The target was the addiction module antitoxin from Campylobacterales: MLDIYYENSFKADYKKLVKQGFDIDLLSTAIEYLINKIELPKKYKNHSLTGSFKGYFDCHLKPDCVLIYKIENNTLYLVRIGSHSNLFKSYK

The starting binder was this nanobody, numbered sequentially along the chain: EVQLVESGGGLVQAGGSLRLSCAASGFTGSIQVTDWYRQAPGKQRVVVASIADFGLTRYSNSVKGRFTISRDNAKNTVYLQMNSLKPEDTAVYYCAAQVRLSSGRIETYWGQGTQVTVSS

Predicted complex (target, then binder):
């Protein structure tokens, strides 16, 4: 089982999603797959990112909610969560 | 240093409820995650519930819908409310706290454990 680290950016994103009524079970389910080193089901469309996000992964908790994470040194880093447009806006 | 003390274990009949407490003392402001683990006789210790400092909770499939983890920040205490208990829930329950050190390393502190026995 991986160790887990919640980045400050993820904590801030999470608080916004909770205020919007996001279904936390969607996130918890994805974390259980990742922390136990189990391949995410195909519906998550899990894939590696490129450009400024090289080394990171994107998975879809639902069509308009993605989780950005990386795994390094036996640790699952949760980096960002939210809509694709909002998460990538600050990098343009 | 963080010290954890579990309490609230005991003997209960199937279908019953218990609430476990994990009281933290010492340098508790550095705790990022608190987990409840359990270890049944002859089995490996496994996580059953987790709560992060920002409020995210996670549960194993075996307890989801029956157990609830919560935190009282004023008391530095994490609770595990266990409802609809089954004989399969019989185990020693441990709380564990993950602390991020200034070096960036994660260190885990463990309580002593509390016995939960569910009779049929």
């Amino acid at each position: 089982m991986l160790d887990i680290y919640y980045e400050n950016s993820f904590k801030a994103d999470y608080k916004k999603l909770v205020k919007q009524g996001f279904d936390i079970d969607l996130l918890s389910t994805a974390i259980e797959y990742l922390i136990n080193k189990i391949e995410l089901p195909k519906k998550y469309k899990n894939h590696s990112l490129t450009g400024s996000f090289k080394g990171y992964f994107d998975c879809h908790l639902k069509p308009d909610c993605v989780l950005i994470y990386k795994i390094e040194n036996n640790t699952l880093y949760l980096v960002r969560i939210g809509s694709h447009s909002n998460l990538f806006k600050s990098y343009k | 240093e963080v010290q954890l003390v579990e309490s609230g274990g005991g003997l209960v009949q199937a279908g019953g409820s218990l609430r476990l407490s994990c009281a933290a003392s010492g340098f508790t402001g550095s705790i990022q995650v608190t987990d409840w683990y359990r270890q049944a006789p002859g089995k490996q210790r496994v996580v059953v519930a987790s709560i992060a400092d920002f409020g995210l909770t996670r549960y194993s499939n075996s307890v989801k819908g029956r157990f609830t983890i919560s935190r009282d920040n004023a008391k530095n205490t994490v609770y595990l409310q266990m409802n609809s208990l089954k004989p399969e829930d019989t185990a020693v329950y441990y709380c564990a706290a993950q602390v991020r050190l200034s070096s960036g390393r994660i260190e885990t502190y463990w309580g002593q454990g509390t016995q939960v026995t569910v009779s049929s």

All structures and binding effects here were computed, and none has been tested at the bench.

The first mutant combined L to Y at position 56, in CDR2, with E to Q at position 107, in CDR3. L56 had rested against the target's Y6, Y14 and L27, while E107 had no lasting contact. Checked in silico, the pair looked like a binding upgrade and became the incumbent, the design to beat. Y56 kept the leucine's partners, reached target I31 and hydrogen bonded to target S28, whereas Q107 stayed off the interface. A larger ring with a polar tip seemed the likelier source of the gain, though this mutant could not separate the two mutations.

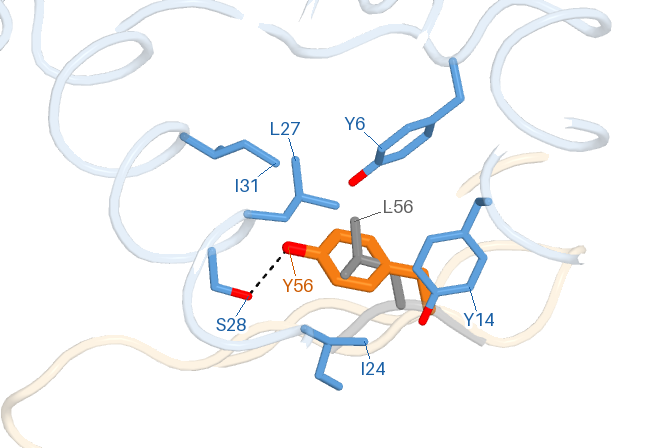
L to Y at position 56, with the old side chain in gray, the new one in orange, and target Y6, Y14, I24, L27, S28 and I31 in blue. These views use one predicted model apiece and draw its polar contacts as dashes; the text counts only contacts that most of the models share.

Next came F to Y at position 54, in CDR2, where the phenylalanine sat among the target's Y6, F10, K11 and Y14. Against the incumbent, predicted binding was far worse, and F54 stayed. The mutant could not be placed reliably on the target. Tyrosine adds only a hydroxyl, so my inference was that this largely aromatic site had little tolerance for extra length or polarity.

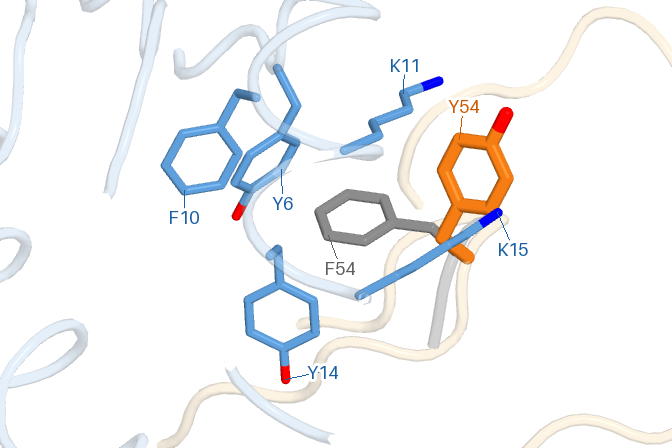
F to Y at position 54, overlaid on the incumbent's pose beside target Y6, F10, K11 and Y14.

In CDR1, V to I at position 33 changed a residue whose only partner was target Y6. The computed effect on binding was favorable, and the mutation was carried forward. I33 held on to Y6 and also reached target I4. Isoleucine keeps valine's branched shape and adds a carbon, which probably let it cover more of the hydrophobic surface on the target's strand.

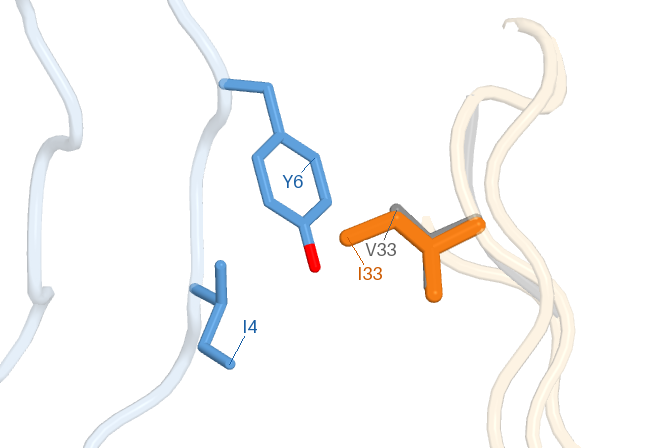
V to I at position 33, with target I4 and Y6.

R to Q at position 58 replaced a CDR2 arginine that lay against the target's S28 and I31 and formed a salt bridge with its E32. This variant showed sharply reduced binding in the prediction and was dropped. No trustworthy pose emerged. Glutamine is shorter and uncharged, so it plausibly gave up both the attraction to E32 and some packing along that helix.

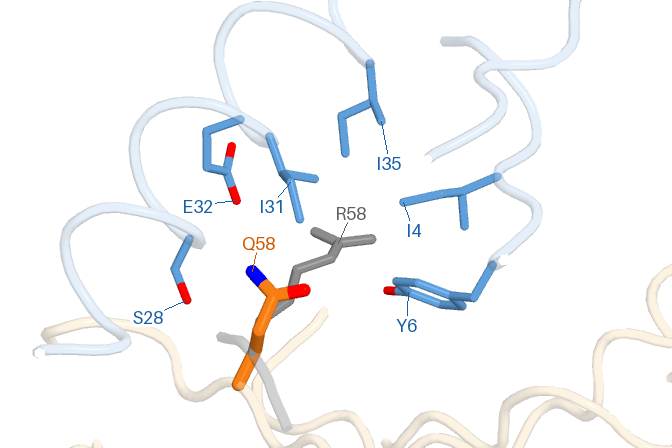
R to Q at position 58, with target residues including S28, I31 and E32.

The next mutation was Q to R at position 32, in CDR1, where glutamine only grazed the target's Y5 and K11. In silico it looked like a major downgrade, so the incumbent stood. The binding geometry was too uncertain to interpret, but a long, positive side chain could have crowded this edge of the interface or been repelled by K11.

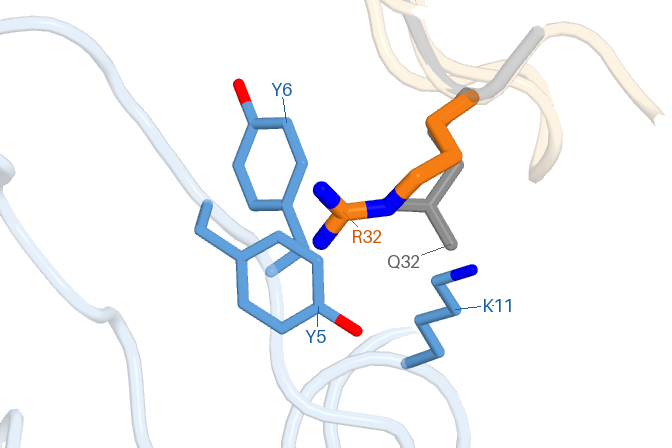
Q to R at position 32, overlaid on the incumbent's pose near target Y5 and K11.

T to I at position 57 altered a CDR2 residue in marginal contact with the target's I24 and S28. Predicted binding came out better than the incumbent's, and I57 was kept. The isoleucine itself only brushed S28, while the binder's framework residue V46 gained packing against target M1. An indirect effect on how the loop sat was possible, but the contacts did not really explain the gain.

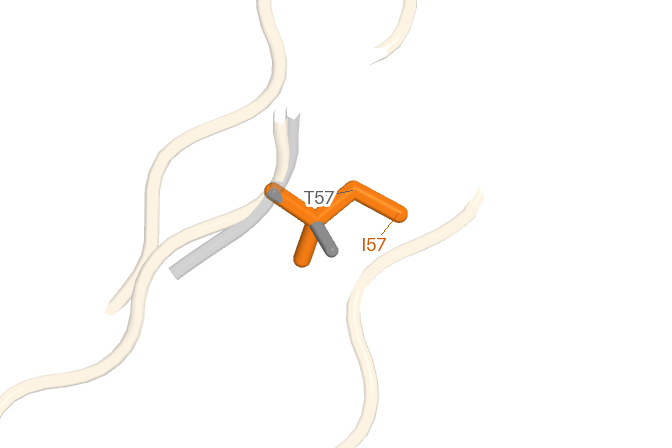
T to I at position 57, with no target residue near enough to be drawn.

In CDR3, Q to Y at position 98 replaced a glutamine that lightly touched target I4. The modelled effect on binding was strongly unfavorable, and Q98 remained. The tyrosine made only a glancing contact with target D3. Its ring apparently found no useful packing beside the strand, although that alone did not account for so large a drop.

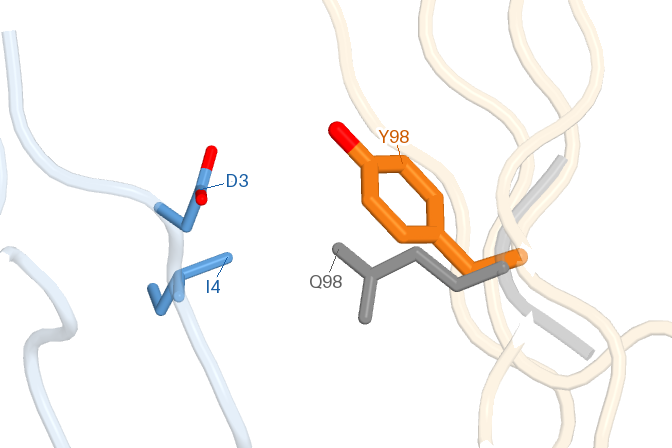
Q to Y at position 98, with target D3 and I4.

F to L at position 54 put an aliphatic side chain where the ring had met the target's Y6, F10, K11 and Y14. The variant was predicted to bind much more weakly and was discarded. It had no dependable pose. Leucine is hydrophobic but smaller and branched, which suggested that the site needed the flat face of a ring against its own aromatic residues.

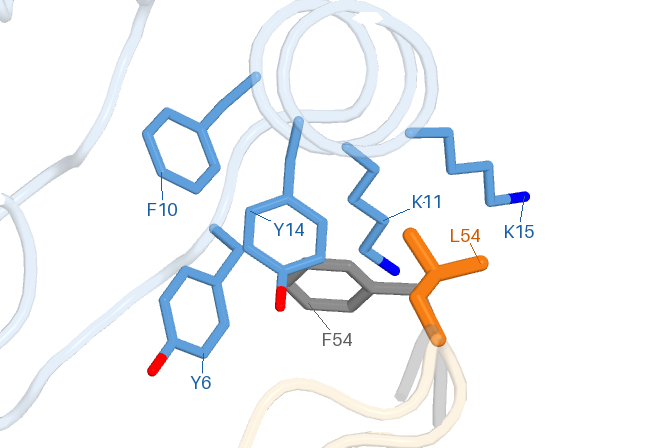
F to L at position 54, overlaid on the incumbent's pose among target Y6, F10, K11 and Y14.

Then came R to Y at position 58. In the model of the current incumbent, the arginine's only steady contact was with target I31. The computational check pointed to a large downgrade, and R58 was retained. The mutant's placement was unresolved. Tyrosine could in principle pack against an isoleucine, so I suspected that, like glutamine, it lacked arginine's flexible reach and positive charge near target E32, even though that salt bridge did not appear in every model.

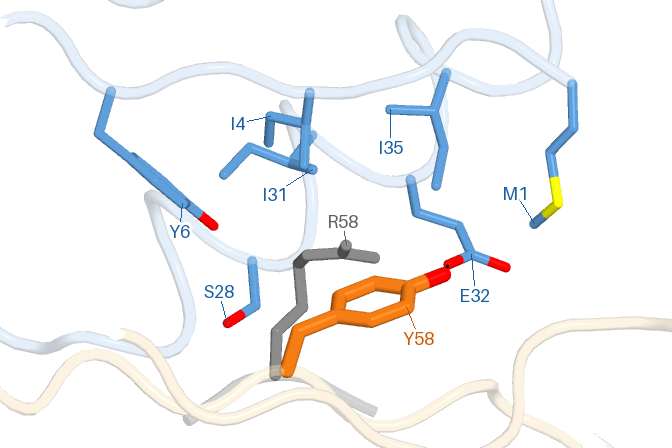
R to Y at position 58, with target residues including S28, I31, E32 and I35.

F to E at position 54 introduced an acid in place of the ring contacting target Y6, F10, K11 and Y14. Relative to the incumbent, computed binding was far worse, and the mutation was left behind. No convincing complex was obtained. Any attraction to K11 was probably outweighed by the lost ring packing and the cost of stripping water from a carboxylate.

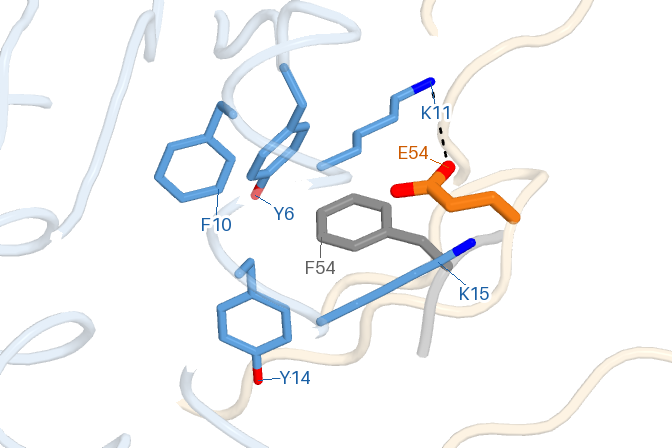
F to E at position 54, with target Y6, F10, K11, Y14 and K15.

F to Q at position 54 offered those same target residues a neutral amide. The predicted effect was again heavily unfavorable, so phenylalanine stayed. This mutant also lacked a reliable pose. Glutamine resembles glutamate without the charge, which implied that charge was not the whole problem and that the missing nonpolar ring mattered.

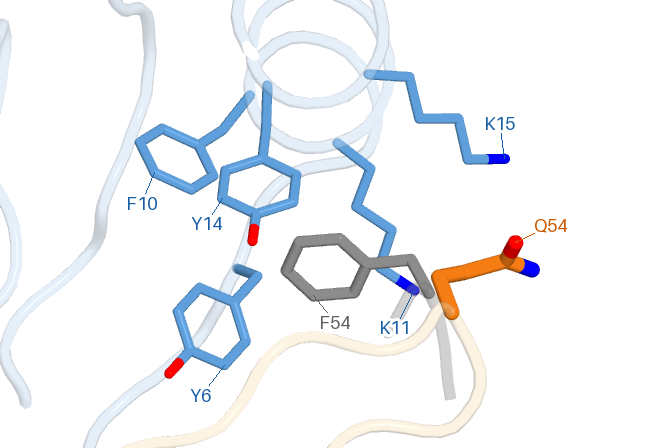
F to Q at position 54, overlaid on the incumbent's pose with target Y6, F10, K11 and Y14.

A double mutant paired F to I at position 54 with Y to E at position 56. F54 had its usual partners, while Y56 lay against the target's Y6, Y14, I24, L27 and I31 and hydrogen bonded to its S28. The variant showed greatly reduced binding in the calculation, and neither mutation was kept. Its position on the target was uncertain. Removing both rings probably took away much of the central packing, but the loss could not be divided between them.

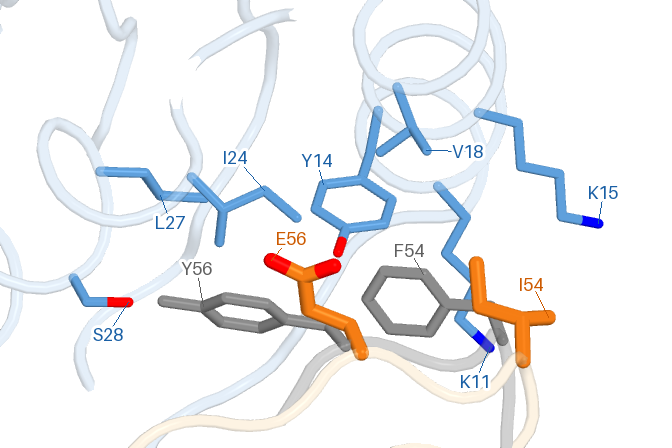
F to I at position 54 and Y to E at position 56, overlaid on the incumbent's pose near target K11, Y14, I24, L27 and S28.

F to M at position 54 put a flexible, nonpolar chain in place of the ring between target Y6, F10, K11 and Y14. In silico this looked like a severe downgrade, and the incumbent held. Methionine reached the same residues, but the binder shifted. Its V46 lost target M1, its R58 lost target I31, and its framework K64 lost a salt bridge to target D25. My reading was that the rigid phenyl ring helped set the orientation of the whole nanobody, so touching the same neighbors was not enough.

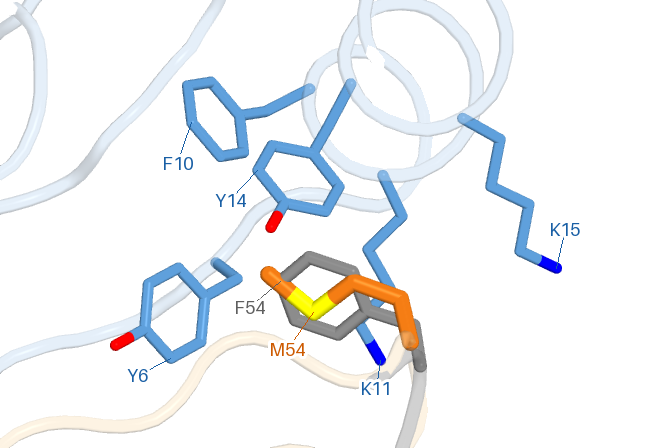
F to M at position 54, with target Y6, F10, K11, Y14 and K15.

Next door in CDR2, D to N at position 53 changed the aspartate that formed a salt bridge with target K11. Binding was predicted to be far worse than the incumbent's, and D53 stayed. The asparagine made only faint contact with the lysine. Because the two side chains are nearly the same size, this pointed fairly directly to the value of the negative charge.

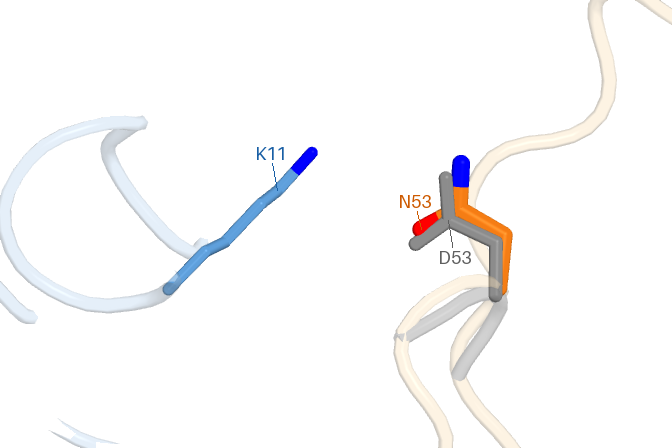
D to N at position 53, with target K11.

Y to P at position 56 replaced the tyrosine that spanned target Y6, Y14, I24, L27 and I31 and hydrogen bonded to S28. The estimated effect on binding was very unfavorable, and the mutant was set aside. Modelling gave no clear bound arrangement. Proline has neither the reach nor the hydroxyl of tyrosine, and its constrained backbone may also have distorted CDR2.

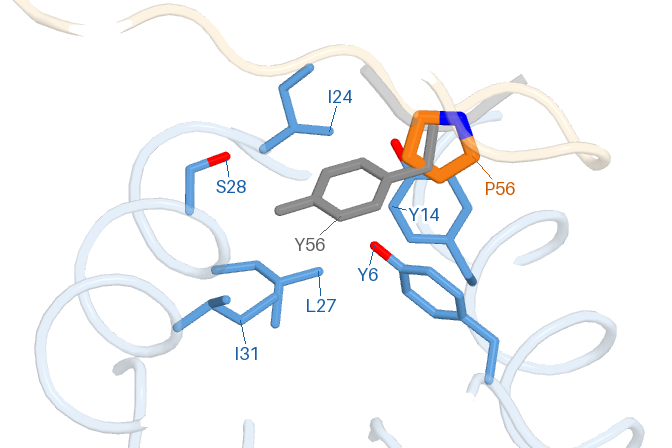
Y to P at position 56, with target Y6, Y14, I24, L27, S28 and I31.

Q to N at position 32 shortened a glutamine that, in this incumbent, hydrogen bonded to target K11. The variant showed improved predicted binding and became the new incumbent. N32 only skimmed the target's Y5 and K11, without that hydrogen bond, so the contacts did not explain the improvement. Together with the arginine result, it hinted that a small, neutral residue suited this spot.

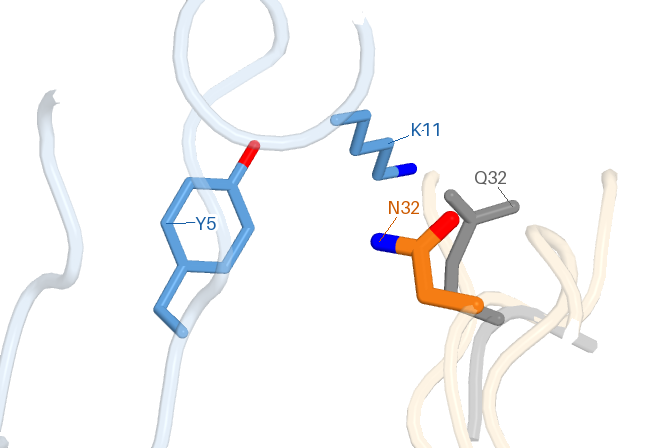
Q to N at position 32, with target Y5 and K11.

Another double mutant restored two starting residues, through I to V at position 33 and Y to L at position 56. I33 had been touching target I4 and Y6, and Y56 had its broad hydrophobic patch and its bond to target S28. Checked computationally, the pair looked like a big downgrade and was not adopted. V33 lost I4, while L56 kept target Y6, Y14 and L27 but lost I24, I31 and the S28 bond. The binder's R58 gained a hydrogen bond to target Y6, apparently too little to offset the thinner packing.

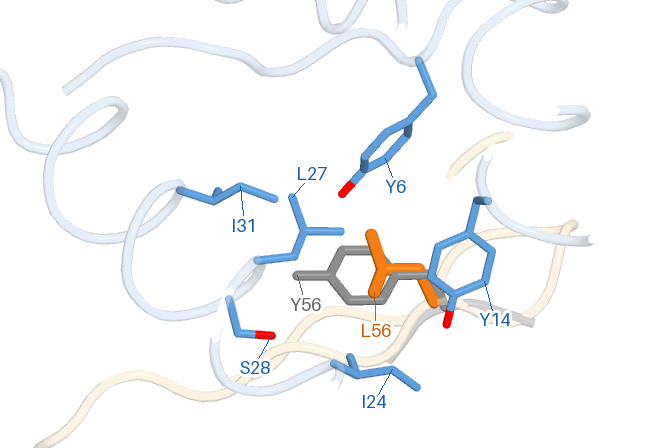
Y to L at position 56 in the double mutant, with target Y6, Y14, I24, L27, S28 and I31.

Y to L at position 56 was also tried alone, removing the same tyrosine from its patch around target L27, S28 and I31. Against the incumbent, predicted binding was worse, and Y56 was retained. Leucine again reached only target Y6, Y14 and L27, and the binder's R58 again bonded to Y6. This isolated a benefit from the tyrosine, probably its wider packing and hydrogen bond. The drop was milder than in the double reversion, consistent with a separate contribution from I33.

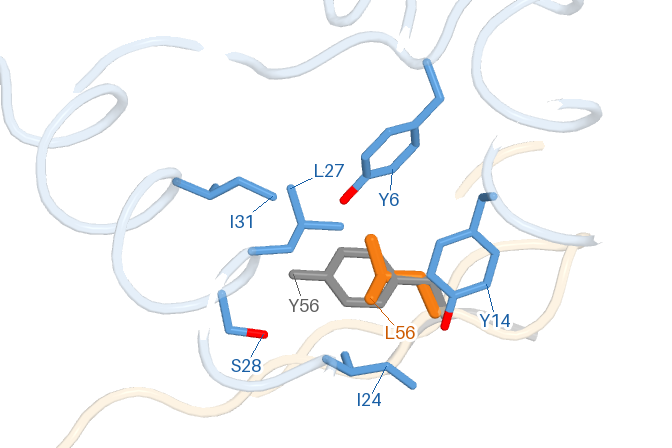
Y to L at position 56, with target Y6, Y14, I24, L27, S28 and I31.

The best design overall carried Q to N at position 32, V to I at position 33, L to Y at position 56, T to I at position 57 and E to Q at position 107. It was predicted to bind far better than the starting nanobody, with a confidently modelled interface.

Its sequence was: EVQLVESGGGLVQAGGSLRLSCAASGFTGSINITDWYRQAPGKQRVVVASIADFGYIRYSNSVKGRFTISRDNAKNTVYLQMNSLKPEDTAVYYCAAQVRLSSGRIQTYWGQGTQVTVSS

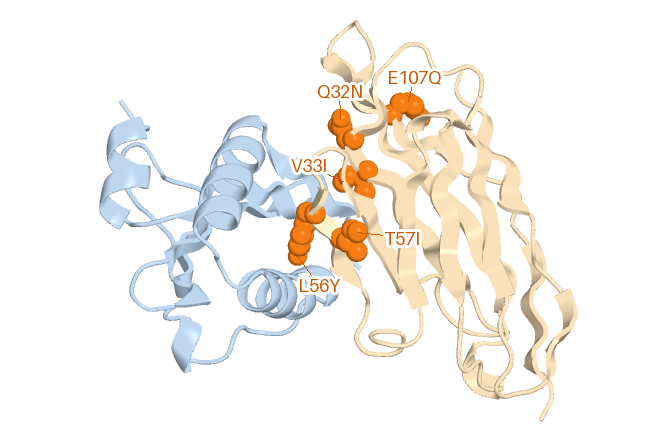
The whole final complex, with the target in pale blue, the binder in pale orange and the side chains that differ from the start as orange spheres.

For this target, the predictions favored an interface built around two aromatic residues in CDR2. Position 54 needed phenylalanine against the target's Y6, F10, K11 and Y14. Position 56 did best with tyrosine, which covered target Y6, Y14, I24, L27 and I31 while hydrogen bonding to S28. Complementary charges surrounded that core: binder D53 paired with target K11, binder R58 with target E32 while packing against I31, and binder K64, which was never varied, with target D25.

Along the target's strand, the models preferred isoleucine to valine at position 33, where it covered target I4 and Y6. The binder's Q98 hydrogen bonded to the backbone of target I4. Its A52 packed against target Y6, and its R100 and I106 met target Y5 through a hydrogen bond and packing respectively, though no alternatives were tried at those three positions. N32 and I57 in the binder were favored for less obvious reasons, and Q107 was never assessed alone.

The predictions argued against replacing F54, even with tyrosine or another hydrophobic residue, against giving up the ring at position 56, and against removing the charges at positions 53 and 58. At the edges they favored neutral amides, with asparagine rather than arginine at position 32 and glutamine rather than tyrosine at position 98.